# Fitting a minibinder to chorismate mutase

The binder covers a stretch of β-sheet on chorismate mutase from Tissierellia, along with neighbouring loops and parts of helices. This surface offers exposed backbone, nonpolar side chains and several charged groups.

Target sequence: MIAIRGAITIENDTKEEVFKASKELIQEIVKRNSIDEKNIISIITTCTKDIRSAYPGPGIRDANIDVPILSMQEMDVEGALNLCIRFILHVDKDIVPKHVYLKKAVGLRPDYKEDN

Starting design, an 82-residue minibinder: SSSDDYFFTGTIAFDDFDEVTLVEATVVADDAEDFDEDKDEVLSLFRAMFEAEGYTVSYTVSENPDGEYVATITVERVDSNS

Modelled complex:
């Protein structure tokens, strides 16, 4: 059992942007790790305090992933990346995780690939 | 049983490398059976997510002024001094 992480940012706090970004992030995580829904036990989603328009969950479901989704708030830390959505996937597959950072979230792990 | 069930309140903290440092979650229910089921489900998920990664999962149980059962579930990274 492994944990796979991901993060993405949005430009404006709207339901459309939250859902679209959440779908894009989960699809990239699934693709890069070569997993499917049945490998996913659960997903923790977090949003920074400045995202209030929607939960990420509906965007994940729009990607045809129907697993337990837990929504939490990221701790409000001065200087932290704004308008950021993060996922932590618990996956029942014996692989080396490939974490995914999209849009401005690439700055969270500059040691990962820049080309997304 | 809904997959969009956001039935608990909590916060999560990350370090500069997108690693979890703390999770604090609260489970509340007014019925003891529902409370035990919800608490055990969240504990099982957090243990599956975090204990294999070297985190410690713990909880406390109390009752709030409205007579509801409350569990405060904490996930902490075992860092420094190890």

All structures and verdicts on binding here are computed, not measured. Each candidate is made from the working design, the best so far, and compared with it. Replaced residues always belong to the binder, and the partners they contact belong to the target.

## Candidate 1

Problem: What follows from phenylalanine in place of Asp4 and alanine in place of Tyr6 in the first strand, with aspartate in place of Val23 in the third?

Solution: Predicted binding is far weaker, and the complex cannot be modelled reliably. Asp4 has no lasting partner, but Tyr6 lies against the target's Tyr55 and Ser71 and hydrogen-bonds to the Gly57 backbone, while Val23 touches Met72. Losing the ring or putting a charge beside methionine could each be costly.

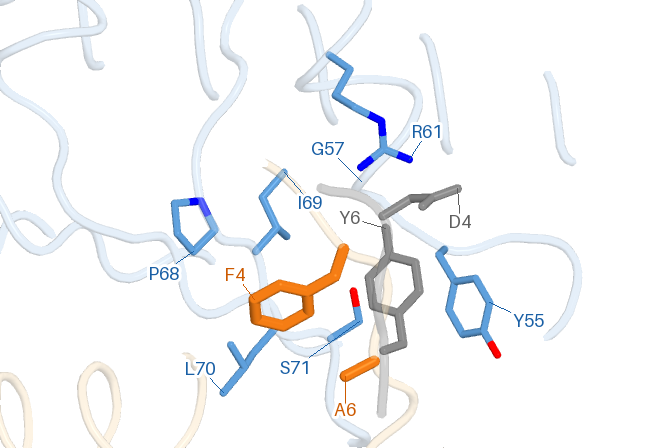
Alanine in place of Tyr6 and phenylalanine in place of Asp4 near target Tyr55, Gly57 and Ser71, with old side chains gray, new ones orange and target residues blue. These views use one predicted model apiece and draw its polar contacts as dashes; the description keeps to bonds found in a majority of the models.

## Candidate 2

Problem: How does the binder fare with threonine in place of Phe14 in the second strand, plus leucine in place of Phe46 and tryptophan in place of Phe50 in the first helix?

Solution: It is expected to be a much weaker binder, with no trustworthy placement. Phe14 rests on the target's Thr46, Glu74 and Arg86, Phe46 on Leu70, and Phe50 on Ile44. Two rings give way to smaller groups and another grows, plausibly spoiling the fit, though no single replacement can be blamed.

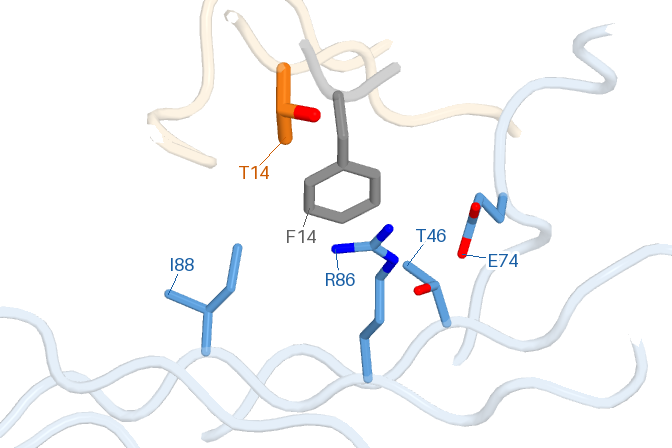
Threonine in place of Phe14, beside target Thr46, Glu74 and Arg86.

## Candidate 3

Problem: What about asparagine in place of Phe14 and tyrosine in place of Phe46?

Solution: The pair is predicted to be very harmful, leaving the binder's position uncertain. Asparagine probably cannot cover the target's Thr46, Glu74 and Arg86 as a ring does, and tyrosine may push a hydroxyl into the nonpolar contact with Leu70.

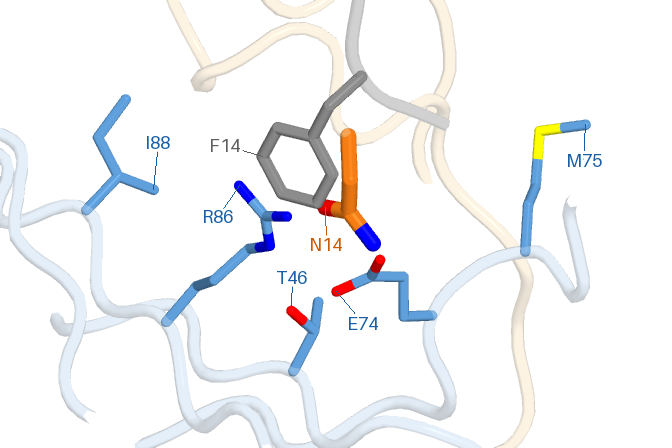
Asparagine in place of Phe14, near target Thr46, Glu74 and Arg86.

## Candidate 4

Problem: What comes of serine in place of Thr11 and leucine in place of Ile12 in the second strand, with asparagine in place of Asp18 in the third?

Solution: The candidate is predicted to bind more weakly, and no dependable complex emerges. Thr11 only grazes the target, whereas Ile12 sits on Thr46 and forms backbone hydrogen bonds with Gln73 and Met75. Asp18 makes a salt bridge with Arg86 and a hydrogen bond with Tyr101. Neutral asparagine cannot keep that bridge, which is one possible cause.

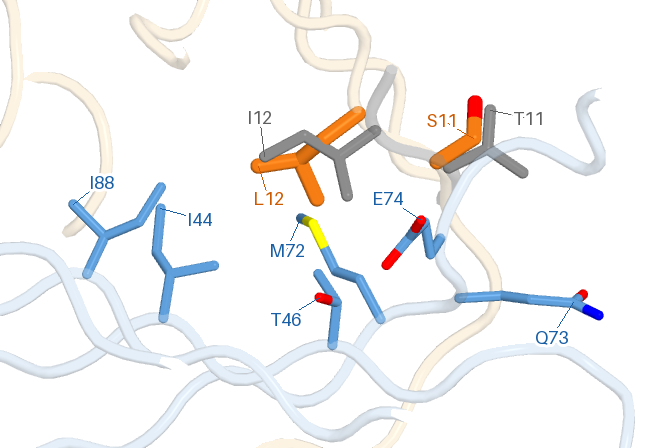
Leucine in place of Ile12 and serine in place of Thr11, near target Thr46, Met72 and Gln73.

## Candidate 5

Problem: What does methionine in place of Ile12 do alone?

Solution: It is predicted to be harmless, with binding about unchanged. Methionine keeps the backbone bonds to the target's Gln73 and Met75 and reaches beyond Thr46 to Ile44 and Ile88. Binder Phe17 also settles against Arg109. A flexible nonpolar chain seems to fit, although the added contacts bring no clear gain. Ile12 stays.

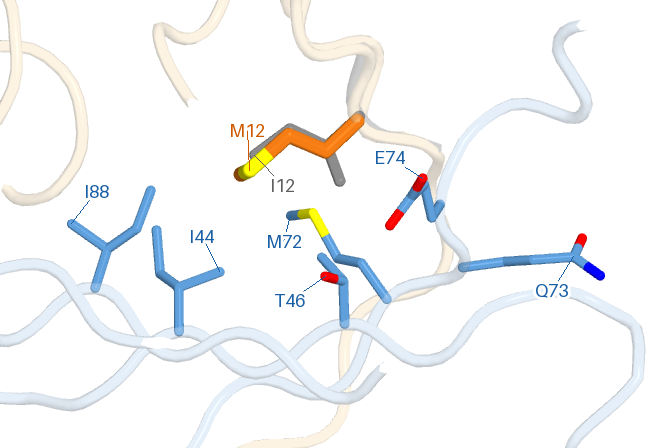
Methionine in place of Ile12, among target Ile44, Thr46 and Ile88.

## Candidate 6

Problem: How do leucine in place of Thr11, glutamine in place of Ile12 and tryptophan in place of third-strand Glu19 combine?

Solution: They are expected to hurt greatly, and the model finds no convincing arrangement. Thr11 has little contact to lose. Glutamine, however, brings a polar amide to the spot where Ile12 meets the target's Thr46, and tryptophan cannot reproduce Glu19's salt bridge with Arg5. Either might explain the drop.

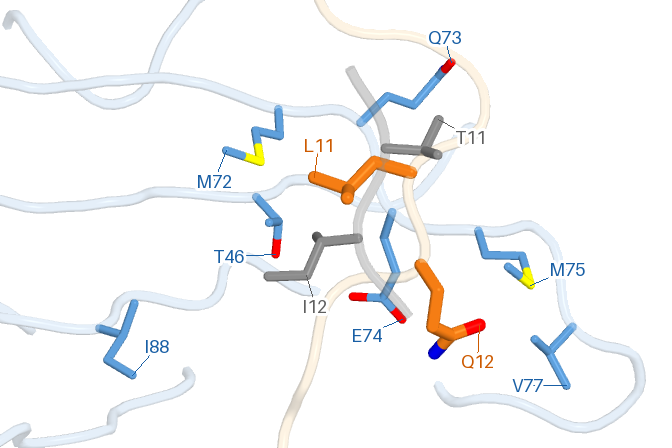
Glutamine in place of Ile12 and leucine in place of Thr11, near target Thr46, Gln73 and Met75.

## Candidate 7

Problem: What is the effect of tyrosine in place of Phe14?

Solution: The design is predicted to bind more tightly. The ring still lies against the target's Glu74 and Arg86, and the residue now hydrogen-bonds to Thr46. Binder Asp18 also gains a salt bridge with Arg5. This partly polar site appears to suit a ring bearing a hydroxyl. Tyr14 enters the working design.

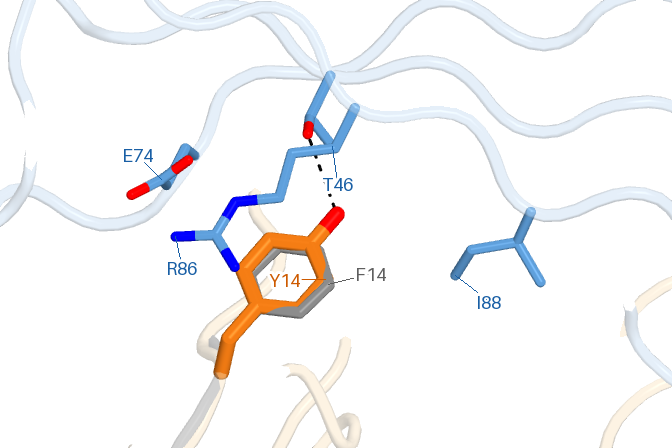
Tyrosine in place of Phe14, with target Thr46, Glu74 and Arg86.

## Candidate 8

Problem: What happens with methionine in place of Gly10 and tyrosine in place of Phe17, both in loops, plus glutamate in place of Asp18?

Solution: Predicted binding is much weaker, without a reliable bound structure. Gly10 shares a backbone hydrogen bond with the target's Gln73, and Phe17 merely brushes Leu108 and Arg109. Asp18 bridges Arg5 and Arg86 and bonds to Tyr101. Glutamate keeps the charge but may overreach this network, while methionine may crowd the loop.

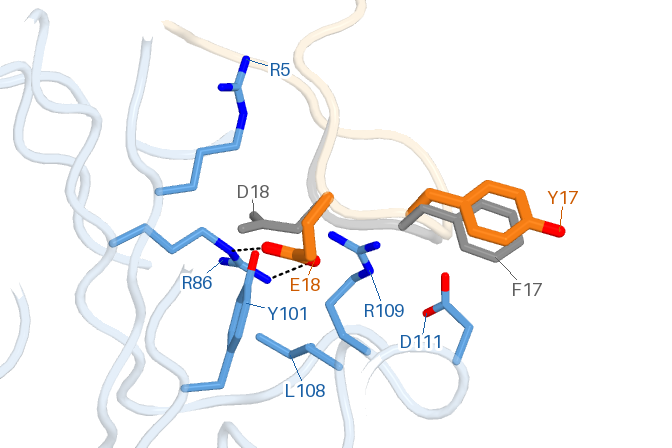
Glutamate in place of Asp18 and tyrosine in place of Phe17, near target Arg5, Arg86, Tyr101 and Arg109.

## Candidate 9

Problem: How does tyrosine in place of Ile12 fare?

Solution: This single replacement is predicted to be severely harmful, and the binder's placement becomes doubtful. Ile12 nestles against the target's Thr46 and Met72 while its backbone pairs with Gln73 and Met75. Since methionine is tolerated, the site probably accepts a slim, flexible chain but not a broad ring with a polar tip.

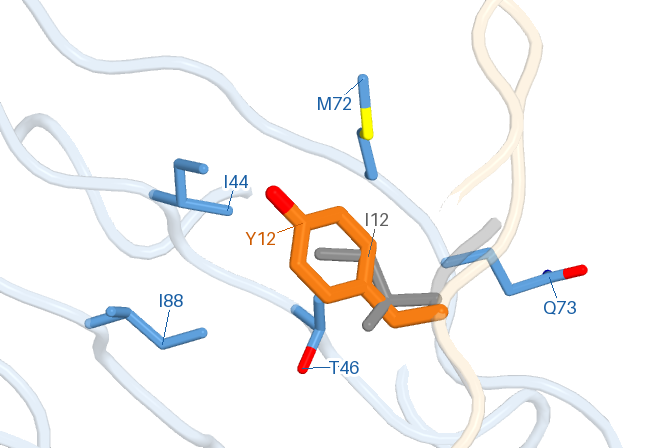
Tyrosine in place of Ile12, near target Thr46, Met72 and Gln73.

## Candidate 10

Problem: What results from arginine in place of Asp4 and leucine in place of Phe8, both in the first strand?

Solution: The candidate is expected to be a far stronger binder. Where Asp4 has no steady partner, Arg4 forms a backbone hydrogen bond with the target's Ile69. Leu8 keeps Phe8's backbone bond to Ser71 and adds contact with Met72, and binder Ser3 gains a backbone bond to Asp66. The strand seems to pair better with the target, though the credit cannot be divided. Both replacements are carried forward.

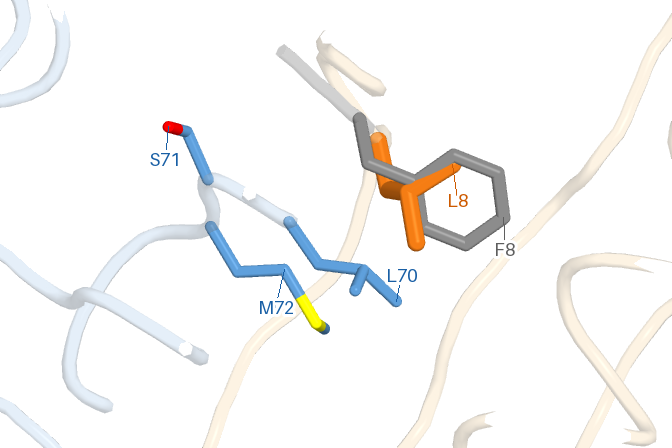
Leucine in place of Phe8, beside target Leu70, Ser71 and Met72.

## Candidate 11

Problem: What does glycine in place of Ser3, in the opening loop, change?

Solution: Predicted binding stays about the same. Ser3 hydrogen-bonds to the target's Asp66 and lies against Asp66, Val67 and Pro68. Glycine gives these up for a backbone bond to Arg61, suggesting that the serine side chain is dispensable. The working design is unchanged.

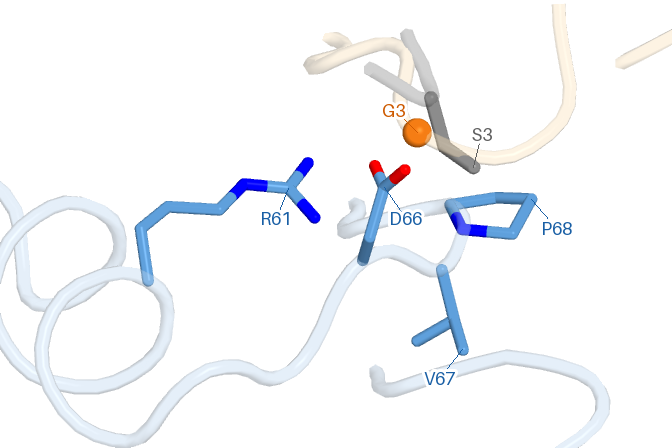
Glycine in place of Ser3, near target Arg61, Asp66, Val67 and Pro68.

## Candidate 12

Problem: What about glycine in place of Ser2 and alanine in place of Pro65, both in loops, with serine in place of third-strand Glu24?

Solution: Together they are expected neither to help nor to hurt. Position 2 goes from skimming the target's Asp66 to a backbone hydrogen bond with it. Position 24 hardly touches Met72 before or after, and position 65 remains without a partner. These positions seem peripheral, and none of the replacements is kept.

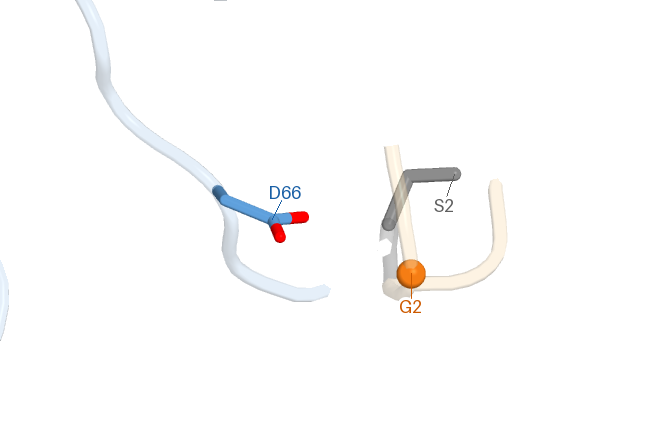
Glycine in place of Ser2, next to target Asp66.

## Candidate 13

Problem: What follows from glycine in place of Ser3, serine in place of Thr11 and isoleucine in place of Leu45 in the first helix?

Solution: The combination is predicted to be helpful. Gly3 trades serine's contacts for backbone bonds to the target's Arg61 and Asp66, and Ser11 touches Met75 as threonine does. Ile45 extends leucine's contact with Leu70 to Ser42 and Ile44, while binder Leu8 also reaches Leu70. Glycine alone makes little difference, so fuller nonpolar packing is a plausible but unproven explanation. All three join the working design.

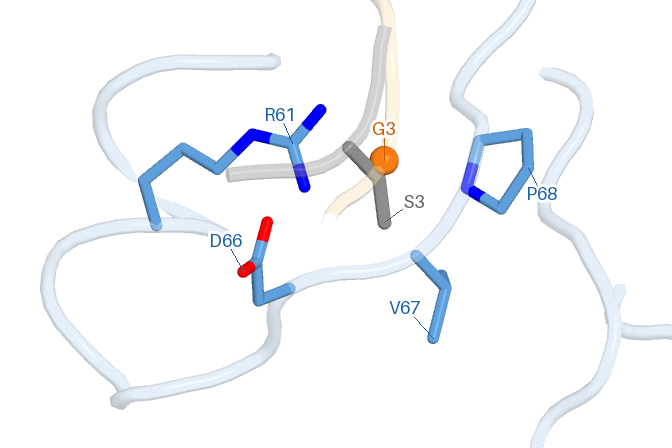
Glycine in place of Ser3, with target Arg61 and Asp66 nearby.

## Candidate 14

Problem: What is the effect of proline in place of Ala25 in the third strand?

Solution: The design is predicted to bind much more weakly. Proline still touches the target's Met72, but binder Val23 loses its contact there, while Ser2 gains a backbone bond to Asp66. Proline lacks an amide hydrogen and restricts the backbone, so it probably distorts the strand.

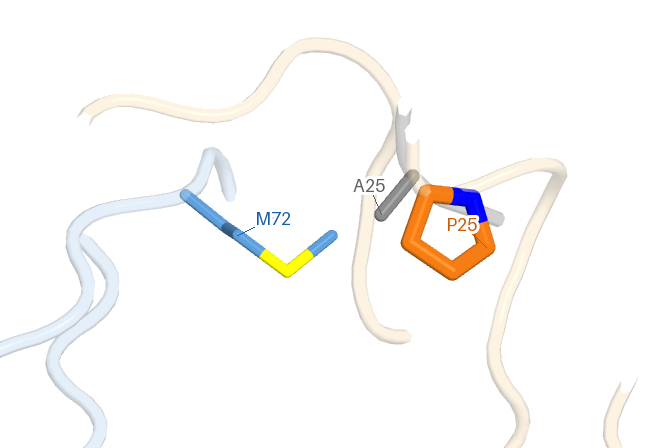
Proline in place of Ala25, beside target Met72.

## Candidate 15

Problem: How does the binder respond to histidine in place of Tyr6, glutamine in place of Gly10 and tryptophan in place of Phe50?

Solution: It is expected to be a far weaker binder, with no credible complex. In the working design, Tyr6 rests on the target's Leu70 and pairs through its backbone with Ile69 and Ser71. Gly10 lies just within reach of Met72 and Gln73, and Phe50 meets Ile44. A more polar ring at position 6, or extra bulk at 10 or 50, could be responsible.

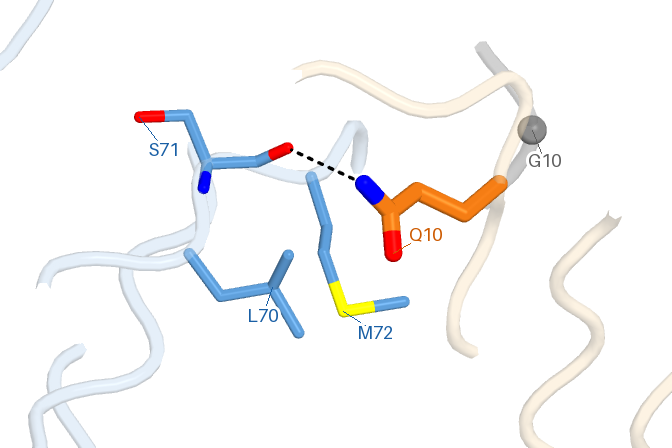
Glutamine in place of Gly10, near target Leu70, Ser71 and Met72.

## Candidate 16

Problem: What comes of tyrosine in place of first-strand Phe7, leucine in place of Glu19 and proline in place of Ala25?

Solution: The set is expected to hurt badly. Tyr7 keeps phenylalanine's contacts with the target's Tyr55 and Ser71, but Leu19 forfeits the Arg5 salt bridge. Pro25 stays on Met72, which binder Val23 again leaves, and Asp18 no longer lies against Tyr101. New contacts from binder Arg4 to Arg61 and binder Glu41 to Pro68 do not compensate. Proline alone causes a large predicted loss, so the other replacements cannot be judged.

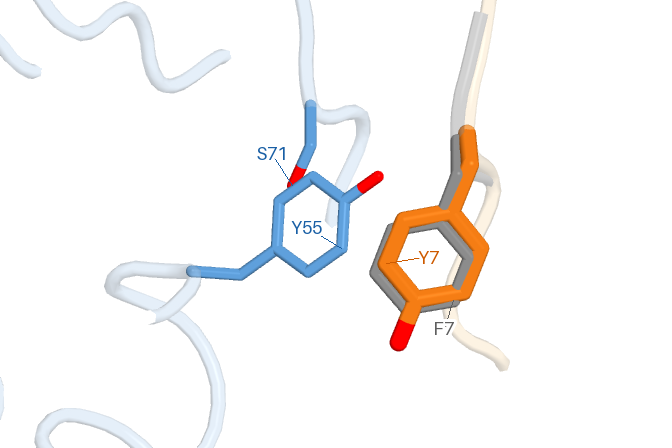
Tyrosine in place of Phe7, against target Tyr55 and Ser71.

## Candidate 17

Problem: What happens with alanine in place of Leu8 and glycine in place of Phe46?

Solution: Predicted binding is weaker. Ala8 retains the backbone bond to the target's Ser71 and the contact with Met72, but no longer reaches Leu70. Gly46 loses phenylalanine's hold on Ile44 and Leu70, and binder Tyr14 stops resting on Thr46. The smaller residues probably leave this nonpolar patch underfilled, and glycine may also loosen the helix.

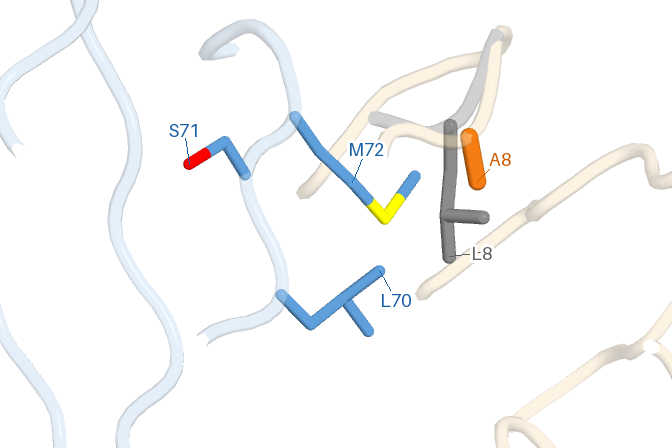
Alanine in place of Leu8, near target Leu70, Ser71 and Met72.

## The final design

Candidate 13 is the best overall. It carries Gly3, Arg4, Leu8, Ser11, Tyr14 and Ile45, has a confidently modelled interface, and is predicted to bind far more tightly than the start.

Final sequence: SSGRDYFLTGSIAYDDFDEVTLVEATVVADDAEDFDEDKDEVLSIFRAMFEAEGYTVSYTVSENPDGEYVATITVERVDSNS

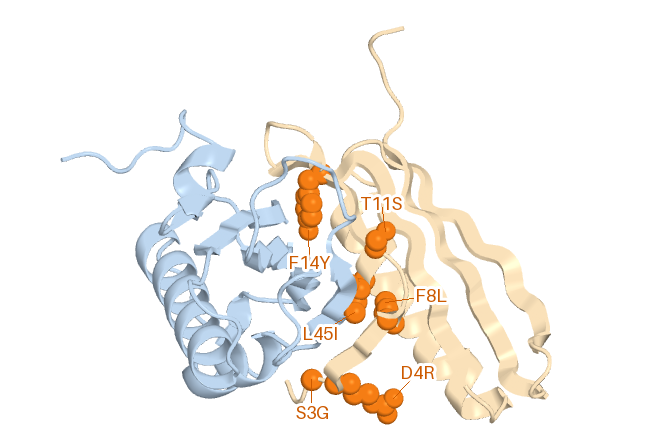
The final complex, with the target pale blue, the binder pale orange and side chains that differ from the start as orange spheres.

## What this target wants

The predictions favor backbone pairing along the target's strand, with binder positions 4, 6 and 8 meeting Ile69 and Ser71, and position 12 meeting Gln73 and Met75.

They also favor nonpolar cover for the target's Ile44, Leu70 and Met72, supplied by binder Tyr6, Leu8, Val23, Ala25, Ile45, Phe46, Met49 and Phe50. Binder Phe7 presents a ring to the target's Tyr55. Position 12 suits isoleucine or methionine, and position 14 suits tyrosine, which can both cover the surface and hydrogen-bond to the target's Thr46. Binder Asp18 and Glu19 supply negative charge for the target's Arg86 and Arg5, although neither is tested alone.

The clearest things to avoid are tyrosine at position 12 and proline at 25. Combined replacements also caution against shrinking the side chains at 6, 8, 14 and 46 to very small ones, enlarging those at 10 and 50, or altering the acidic pair. Positions 2, 3, 24 and 65 appear more forgiving.